Substitutions in an antibody Fv directed at a KOW domain-containing protein

The target was a KOW domain-containing protein from a marine sediment metagenome, possibly a single domain of it. Its site comprised a largely hydrophobic strand surface and an adjoining glycine-rich loop.

Target sequence: MLEIAPASEFKLRPGMLVLGKVNHTQVPGKISRITRGEVVVDFSGTGYGFTKAMRRRNLQVVLTRKARII

Starting Fv: VH: EVQLQQSGPGLVKPSQTLSLTCAISGDSVRNVIAFWNWIRQSPSRGLEWLGRTFYNGKLNNDYAVSVKSRITINPDTSKNQFSLQLNSVTPEDTAVYYCARMGWDADKPGGPPTLDVWGQGTMVTVSS VL: QAVVTQPASVSGSPGQSITISCTGTSSDVGRYNYISWYQQHPGKAPKLIIYEATIRPSGISYRFSGSKSGNTASLTISGLQAEDEANYYCSSQDKGLSFGGGTKVTVL

Residues were numbered sequentially along each chain. All structures and substitution effects were inferred computationally, and none was measured. Each design was compared with the parent sequence, meaning the best obtained up to that point.

Design 1. Heavy-chain R30N+I33G+R52N was annotated as lowering predicted affinity. Arg30 had contacted target Met1, Ile33 had packed against target Leu2, Leu17 and Val62, and Arg52 had hydrogen-bonded to the target Thr46 backbone. Only a glancing contact between Gly33 and Leu17 remained, and the pose shifted. The smaller residues probably cost both hydrophobic burial and polar anchoring.

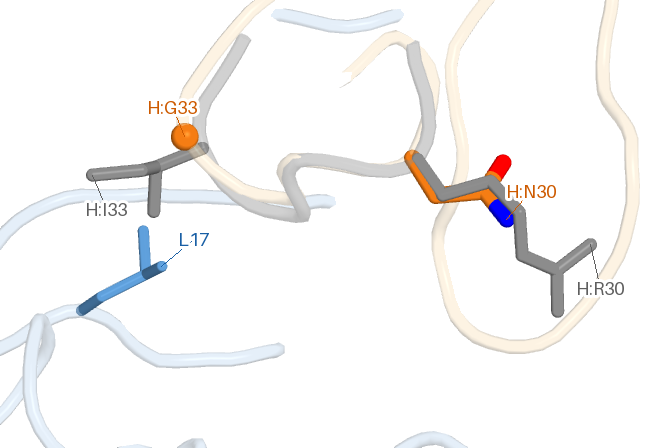
Heavy-chain I33G and R30N near target Leu17, with the old binder overlaid on the new pose (old side chains gray, new orange, target blue). In every panel, a dashed line is a polar contact in that particular model; the text goes by what most predictions agree on, which may be fewer bonds.

Design 2. Heavy-chain P109E with light-chain G30R+Q93T was predicted to improve binding and became the parent sequence. Pro109 had only grazed target Lys30, whereas Glu109 formed a salt bridge with target Arg13 and packed against Gly15 and Lys66. Heavy-chain Asp107 also paired with target Arg65, suggesting that acidic residues suited this basic patch. Light-chain Arg30 newly reached target Phe50, and Thr93 preserved the contact with target Gly45.

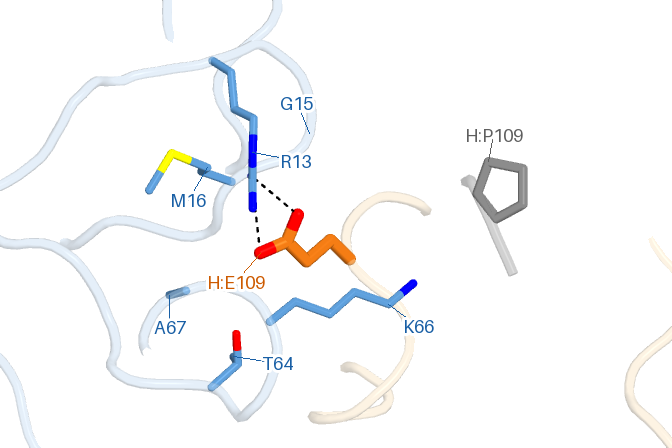
Heavy-chain P109E near target Arg13, Gly15 and Lys66, with the old binder overlaid.

Design 3. Heavy-chain N31L with light-chain Y34W weakened predicted binding. Leu31 turned a marginal contact with target Leu2 into packing, but Trp34 exchanged the tyrosine's hydrogen bond to target Asp42 for one to Ser44. The pose shifted, and heavy-chain Asp62 lost its hydrogen bond to target Tyr48. The larger ring may have fitted poorly.

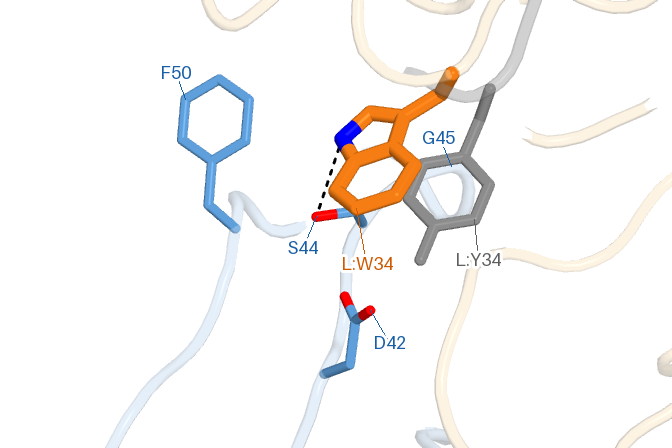
Light-chain Y34W near target Asp42, Ser44, Gly45 and Phe50.

Design 4. Heavy-chain I33F+M102Y was evaluated, and the prediction was favorable, making it the parent sequence. In a shifted pose, Phe33 retained target Leu2 and Val62 and exchanged Leu17 for Ile4, Leu19 and Pro28. Met102 had scarcely reached target Gly45, whereas Tyr102 hydrogen-bonded to its backbone. Glycine leaves its backbone accessible, which plausibly suited a long side chain with a polar tip.

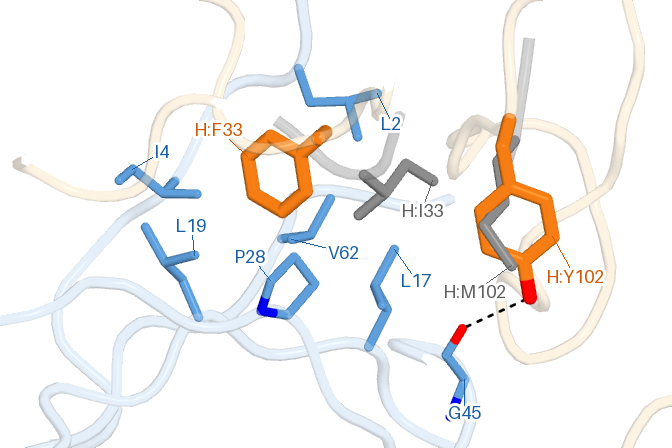
Heavy-chain I33F and M102Y near target Leu2, Ile4, Leu19, Pro28, Gly45 and Val62.

Design 5. Heavy-chain G57D+G110D was annotated as strongly lowering predicted affinity. Both glycines had made only marginal contact. Asp57 gained a hydrogen bond to the target Gln26 backbone and Asp110 a salt bridge with target Lys66, but heavy-chain Asn56 lost its contacts with target Thr25 and Gln26. The loops may have needed glycine's flexibility more than new polar bonds.

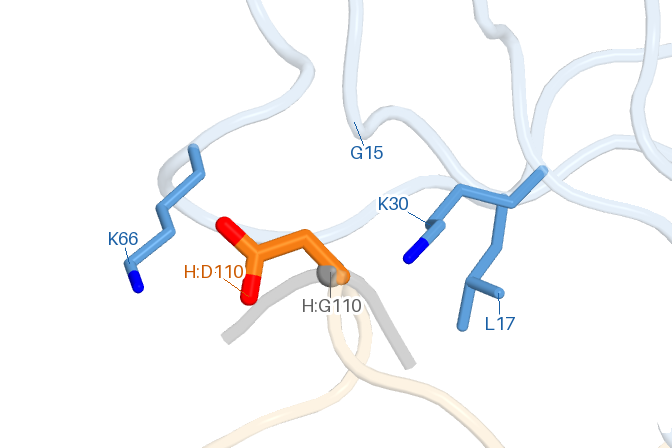
Heavy-chain G110D near target Gly15, Leu17, Lys30 and Lys66.

Design 6. Heavy-chain G111F with light-chain N33D greatly reduced predicted binding relative to the parent sequence. Gly111 had brushed target Leu17, whereas Phe111 packed against Leu17, Gly29, Lys30 and Thr46. Light-chain position 33 made no stable contact in either form. The contacts did not explain the loss.

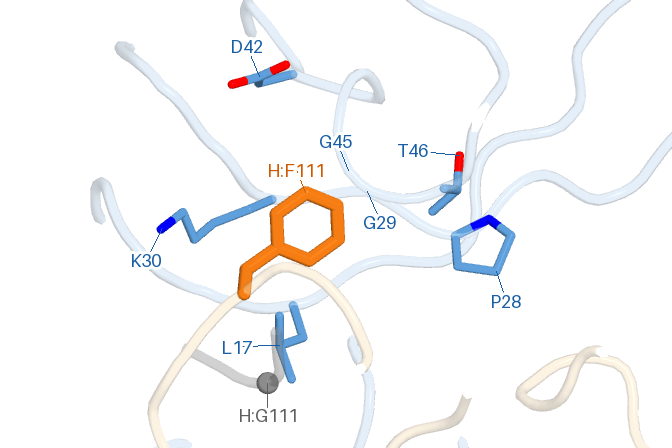
Heavy-chain G111F near target Leu17, Gly29, Lys30 and Thr46, with the old binder overlaid.

Design 7. Heavy-chain Y102F+G110Y with light-chain Y34F weakened predicted binding severely. Phe102 still lay against target Gly45 but lacked the hydroxyl needed to bond to its backbone. Tyr110 packed against target Gly15, Leu17 and Thr64, and light-chain Phe34 added Gly45 to its Ser44 contact. The extra packing apparently could not offset the missing hydrogen bond, the replaced glycine, or both.

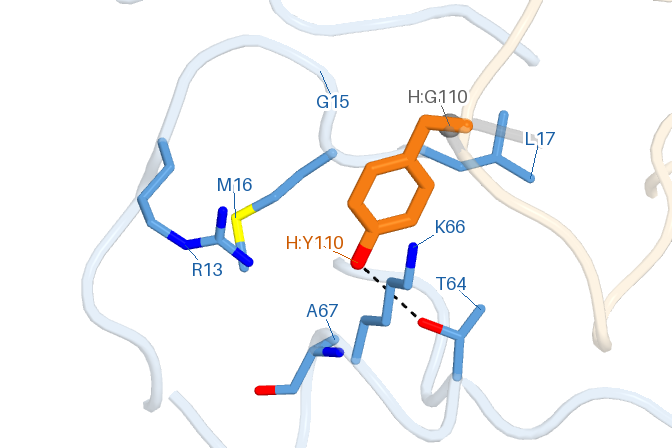
Heavy-chain G110Y near target Gly15, Leu17 and Thr64.

Design 8. Heavy-chain F33I+N56T was evaluated, and the computed effect was favorable, so it became the parent sequence. The restored Ile33 returned to target Leu2, Leu17 and Val62 as the pose shifted. Asn56 had contacted target Thr25 and the Gln26 backbone. Thr56 still bonded to that backbone and packed against Gln26 and Leu19, consistent with threonine offering both a hydroxyl and a methyl group. Phe33 was thus dispensable in this background.

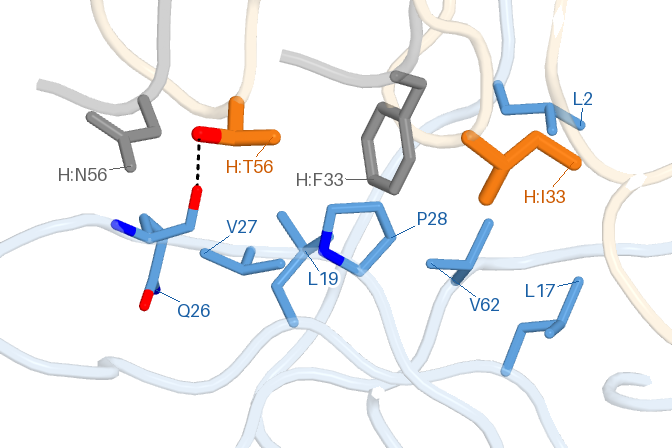
Heavy-chain F33I and N56T near target Leu2, Leu17, Leu19, Gln26 and Val62.

Design 9. Heavy-chain Y102V+W104V with light-chain D28T was annotated as sharply lowering predicted affinity. The complex could not be modelled reliably. In the parent sequence, Tyr102 had bonded to target Gly45, Trp104 had covered target Leu17, Pro28, Gly29 and Thr46, and Asp28 had touched target Phe50. The valines were probably too short to replace the central aromatics.

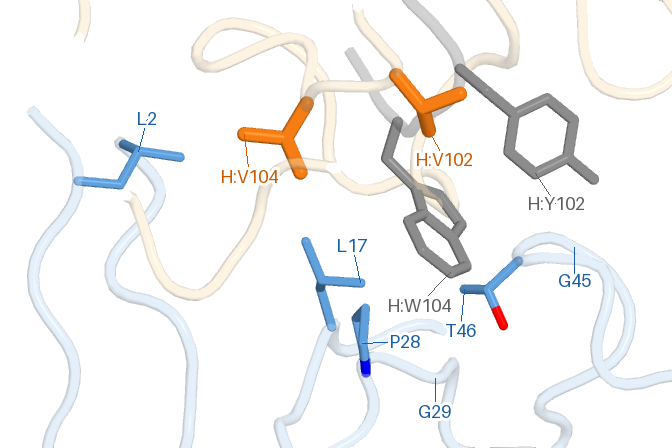
Heavy-chain W104V and Y102V with target Leu17, Pro28, Gly29, Gly45 and Thr46.

Design 10. Heavy-chain G111Y with light-chain R30S reduced predicted binding. Gly111 had grazed target Lys30, while Tyr111 found no stable contact, and Ser30 lost the arginine's packing against target Phe50. Either the shortened light-chain residue or the aromatic replacement of Gly111, as in design 6, could have been responsible.

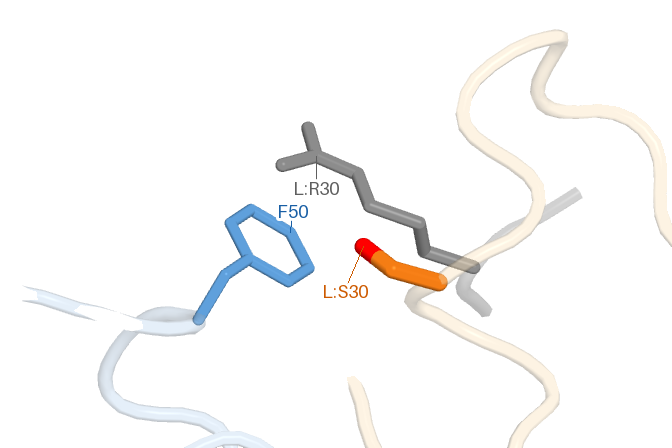
Light-chain R30S near target Phe50.

Design 11. Heavy-chain F35N+R52I+N60E weakened predicted binding greatly. No reliable pose emerged. Phe35 had packed against target Pro28 and Thr46, Arg52 had bonded to the Thr46 backbone, and Asn60 had been peripheral. Removing both the ring and the hydrogen-bond donor probably loosened the hold around Thr46.

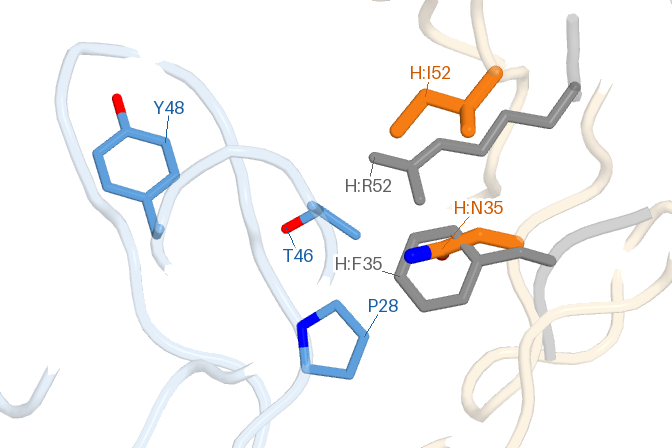
Heavy-chain F35N and R52I with target Pro28, Thr46 and Tyr48.

Design 12. Light-chain R30K+Y34D was evaluated, and the prediction was neutral. Lys30 packed against target Phe50 as arginine had, suggesting that either long, basic side chain sufficed. Asp34 gave up the tyrosine's packing against target Ser44 and Gly45, which therefore appeared nonessential.

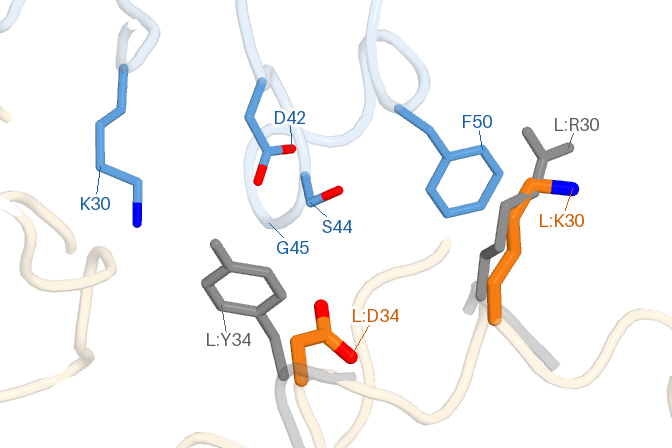
Light-chain Y34D and R30K near target Ser44, Gly45 and Phe50.

Design 13. Heavy-chain P112D with light-chain R31G was annotated as preserving predicted affinity. Unlike the proline, Asp112 engaged the target, forming a salt bridge with Lys30, but heavy-chain Pro113 lost contact with target Gly45. These changes may have cancelled out. Light-chain position 31 remained marginal to target Phe50.

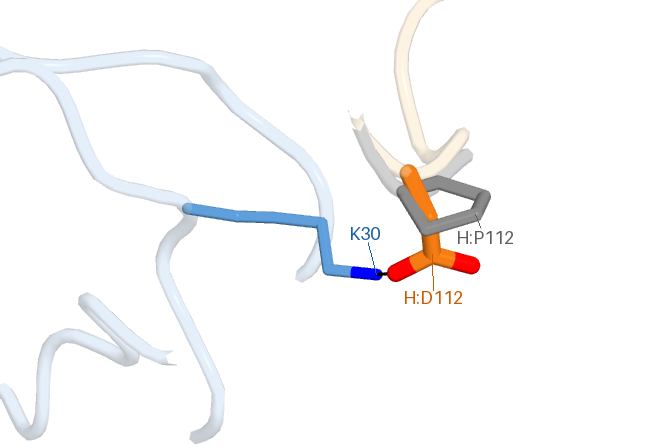
Heavy-chain P112D near target Lys30.

Design 14. Heavy-chain A106V with light-chain T93N did essentially nothing to predicted binding. Valine contacted target Leu2 as alanine had. Asn93 kept the packing against target Gly45 and added a hydrogen bond to its backbone, perhaps only repaying the cost of displacing water.

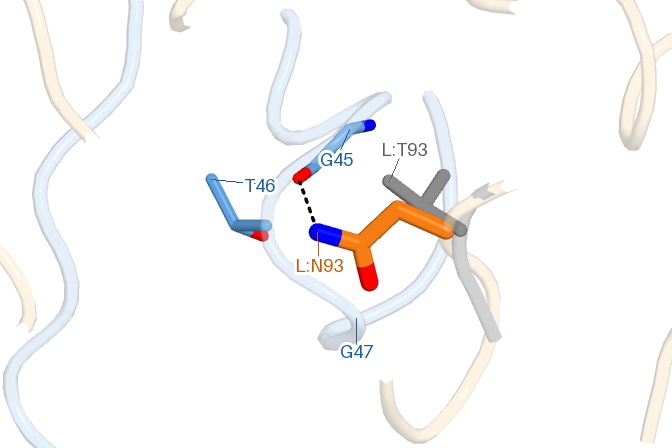
Light-chain T93N near target Gly45, Thr46 and Gly47.

Design 15. Heavy-chain R52G+T56I with light-chain D28T weakened predicted binding drastically. The pose could not be assigned with confidence. Neither Gly52 nor Ile56 had a side chain able to hydrogen-bond to the target backbone, as their predecessors had at Thr46 and Gln26, which offered a likely explanation. Replacing Asp28 beside target Phe50, as in design 9, may also have contributed.

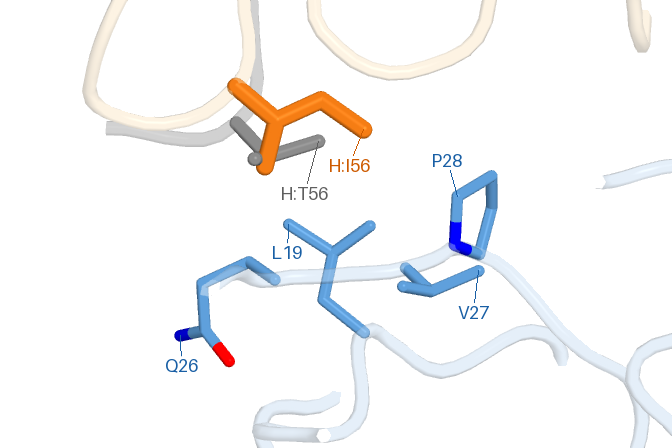
Heavy-chain T56I with target Leu19, Gln26, Val27 and Pro28.

Design 16. Heavy-chain D107L with light-chain I55K was evaluated, and the computed effect was neutral. Leu107 forfeited the salt bridge with target Arg65, while light-chain position 55 stayed clear of the target. That ion pair therefore seemed to contribute little.

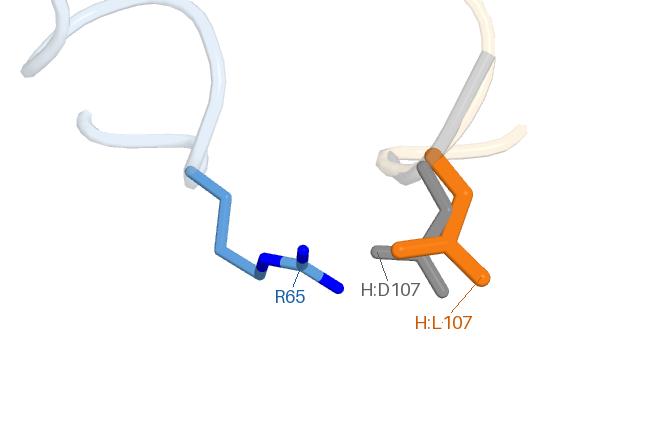
Heavy-chain D107L near target Arg65.

Design 17. Heavy-chain W104L with light-chain Y34W+D94N was annotated as lowering predicted affinity. Leu104 retained target Pro28 but lost Leu17, Gly29 and Thr46, suggesting that this surface needed tryptophan's broad ring. Light-chain Trp34 kept target Ser44 but lost Gly45, and position 94 remained marginal to target Gly47.

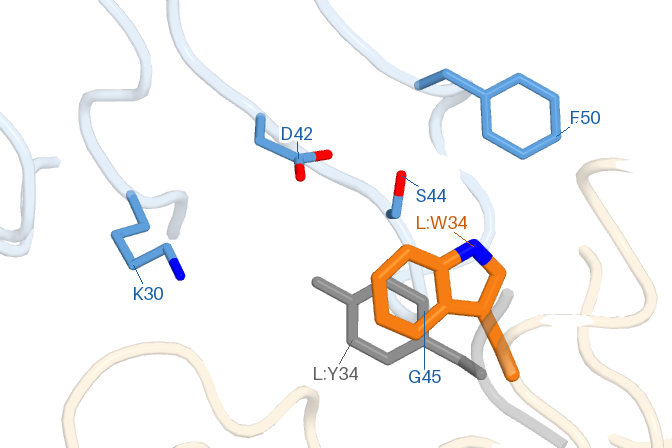
Light-chain Y34W near target Asp42, Ser44 and Gly45.

Design 8 was the best overall, with a confidently modelled interface and far better predicted binding than the starting Fv. It carried heavy-chain N56T+M102Y+P109E and light-chain G30R+Q93T.

Final Fv: VH: EVQLQQSGPGLVKPSQTLSLTCAISGDSVRNVIAFWNWIRQSPSRGLEWLGRTFYTGKLNNDYAVSVKSRITINPDTSKNQFSLQLNSVTPEDTAVYYCARYGWDADKEGGPPTLDVWGQGTMVTVSS VL: QAVVTQPASVSGSPGQSITISCTGTSSDVRRYNYISWYQQHPGKAPKLIIYEATIRPSGISYRFSGSKSGNTASLTISGLQAEDEANYYCSSTDKGLSFGGGTKVTVL

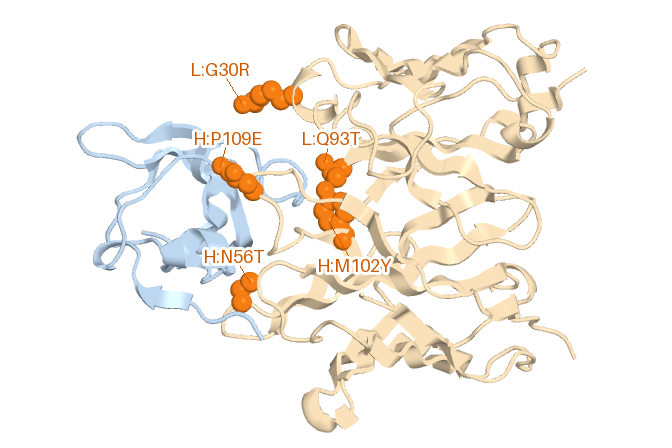
The final complex, with the target pale blue, the binder pale orange and side chains differing from the start as orange spheres.

Because substitutions were always combined, preferences at single positions remained inferences. The predictions favored hydrophobic cover of target Leu2, Leu17, Pro28 and Val62 by heavy-chain Ile33 and the aromatic Phe35 and Trp104. They also favored hydrogen bonds from heavy-chain Arg52, Thr56 and Tyr102 to the target backbone at Thr46, Gln26 and Gly45, respectively. At the edges, they supported heavy-chain Glu109 near target Lys66 and arginine or lysine at light-chain position 30 against target Phe50, although salt bridges were no reliable guide to improvement. The changes to avoid, according to the predictions, were shrinking the central hydrophobic residues, removing the groups that bonded to the target backbone, replacing heavy-chain Gly110 or Gly111, and placing tryptophan at light-chain position 34.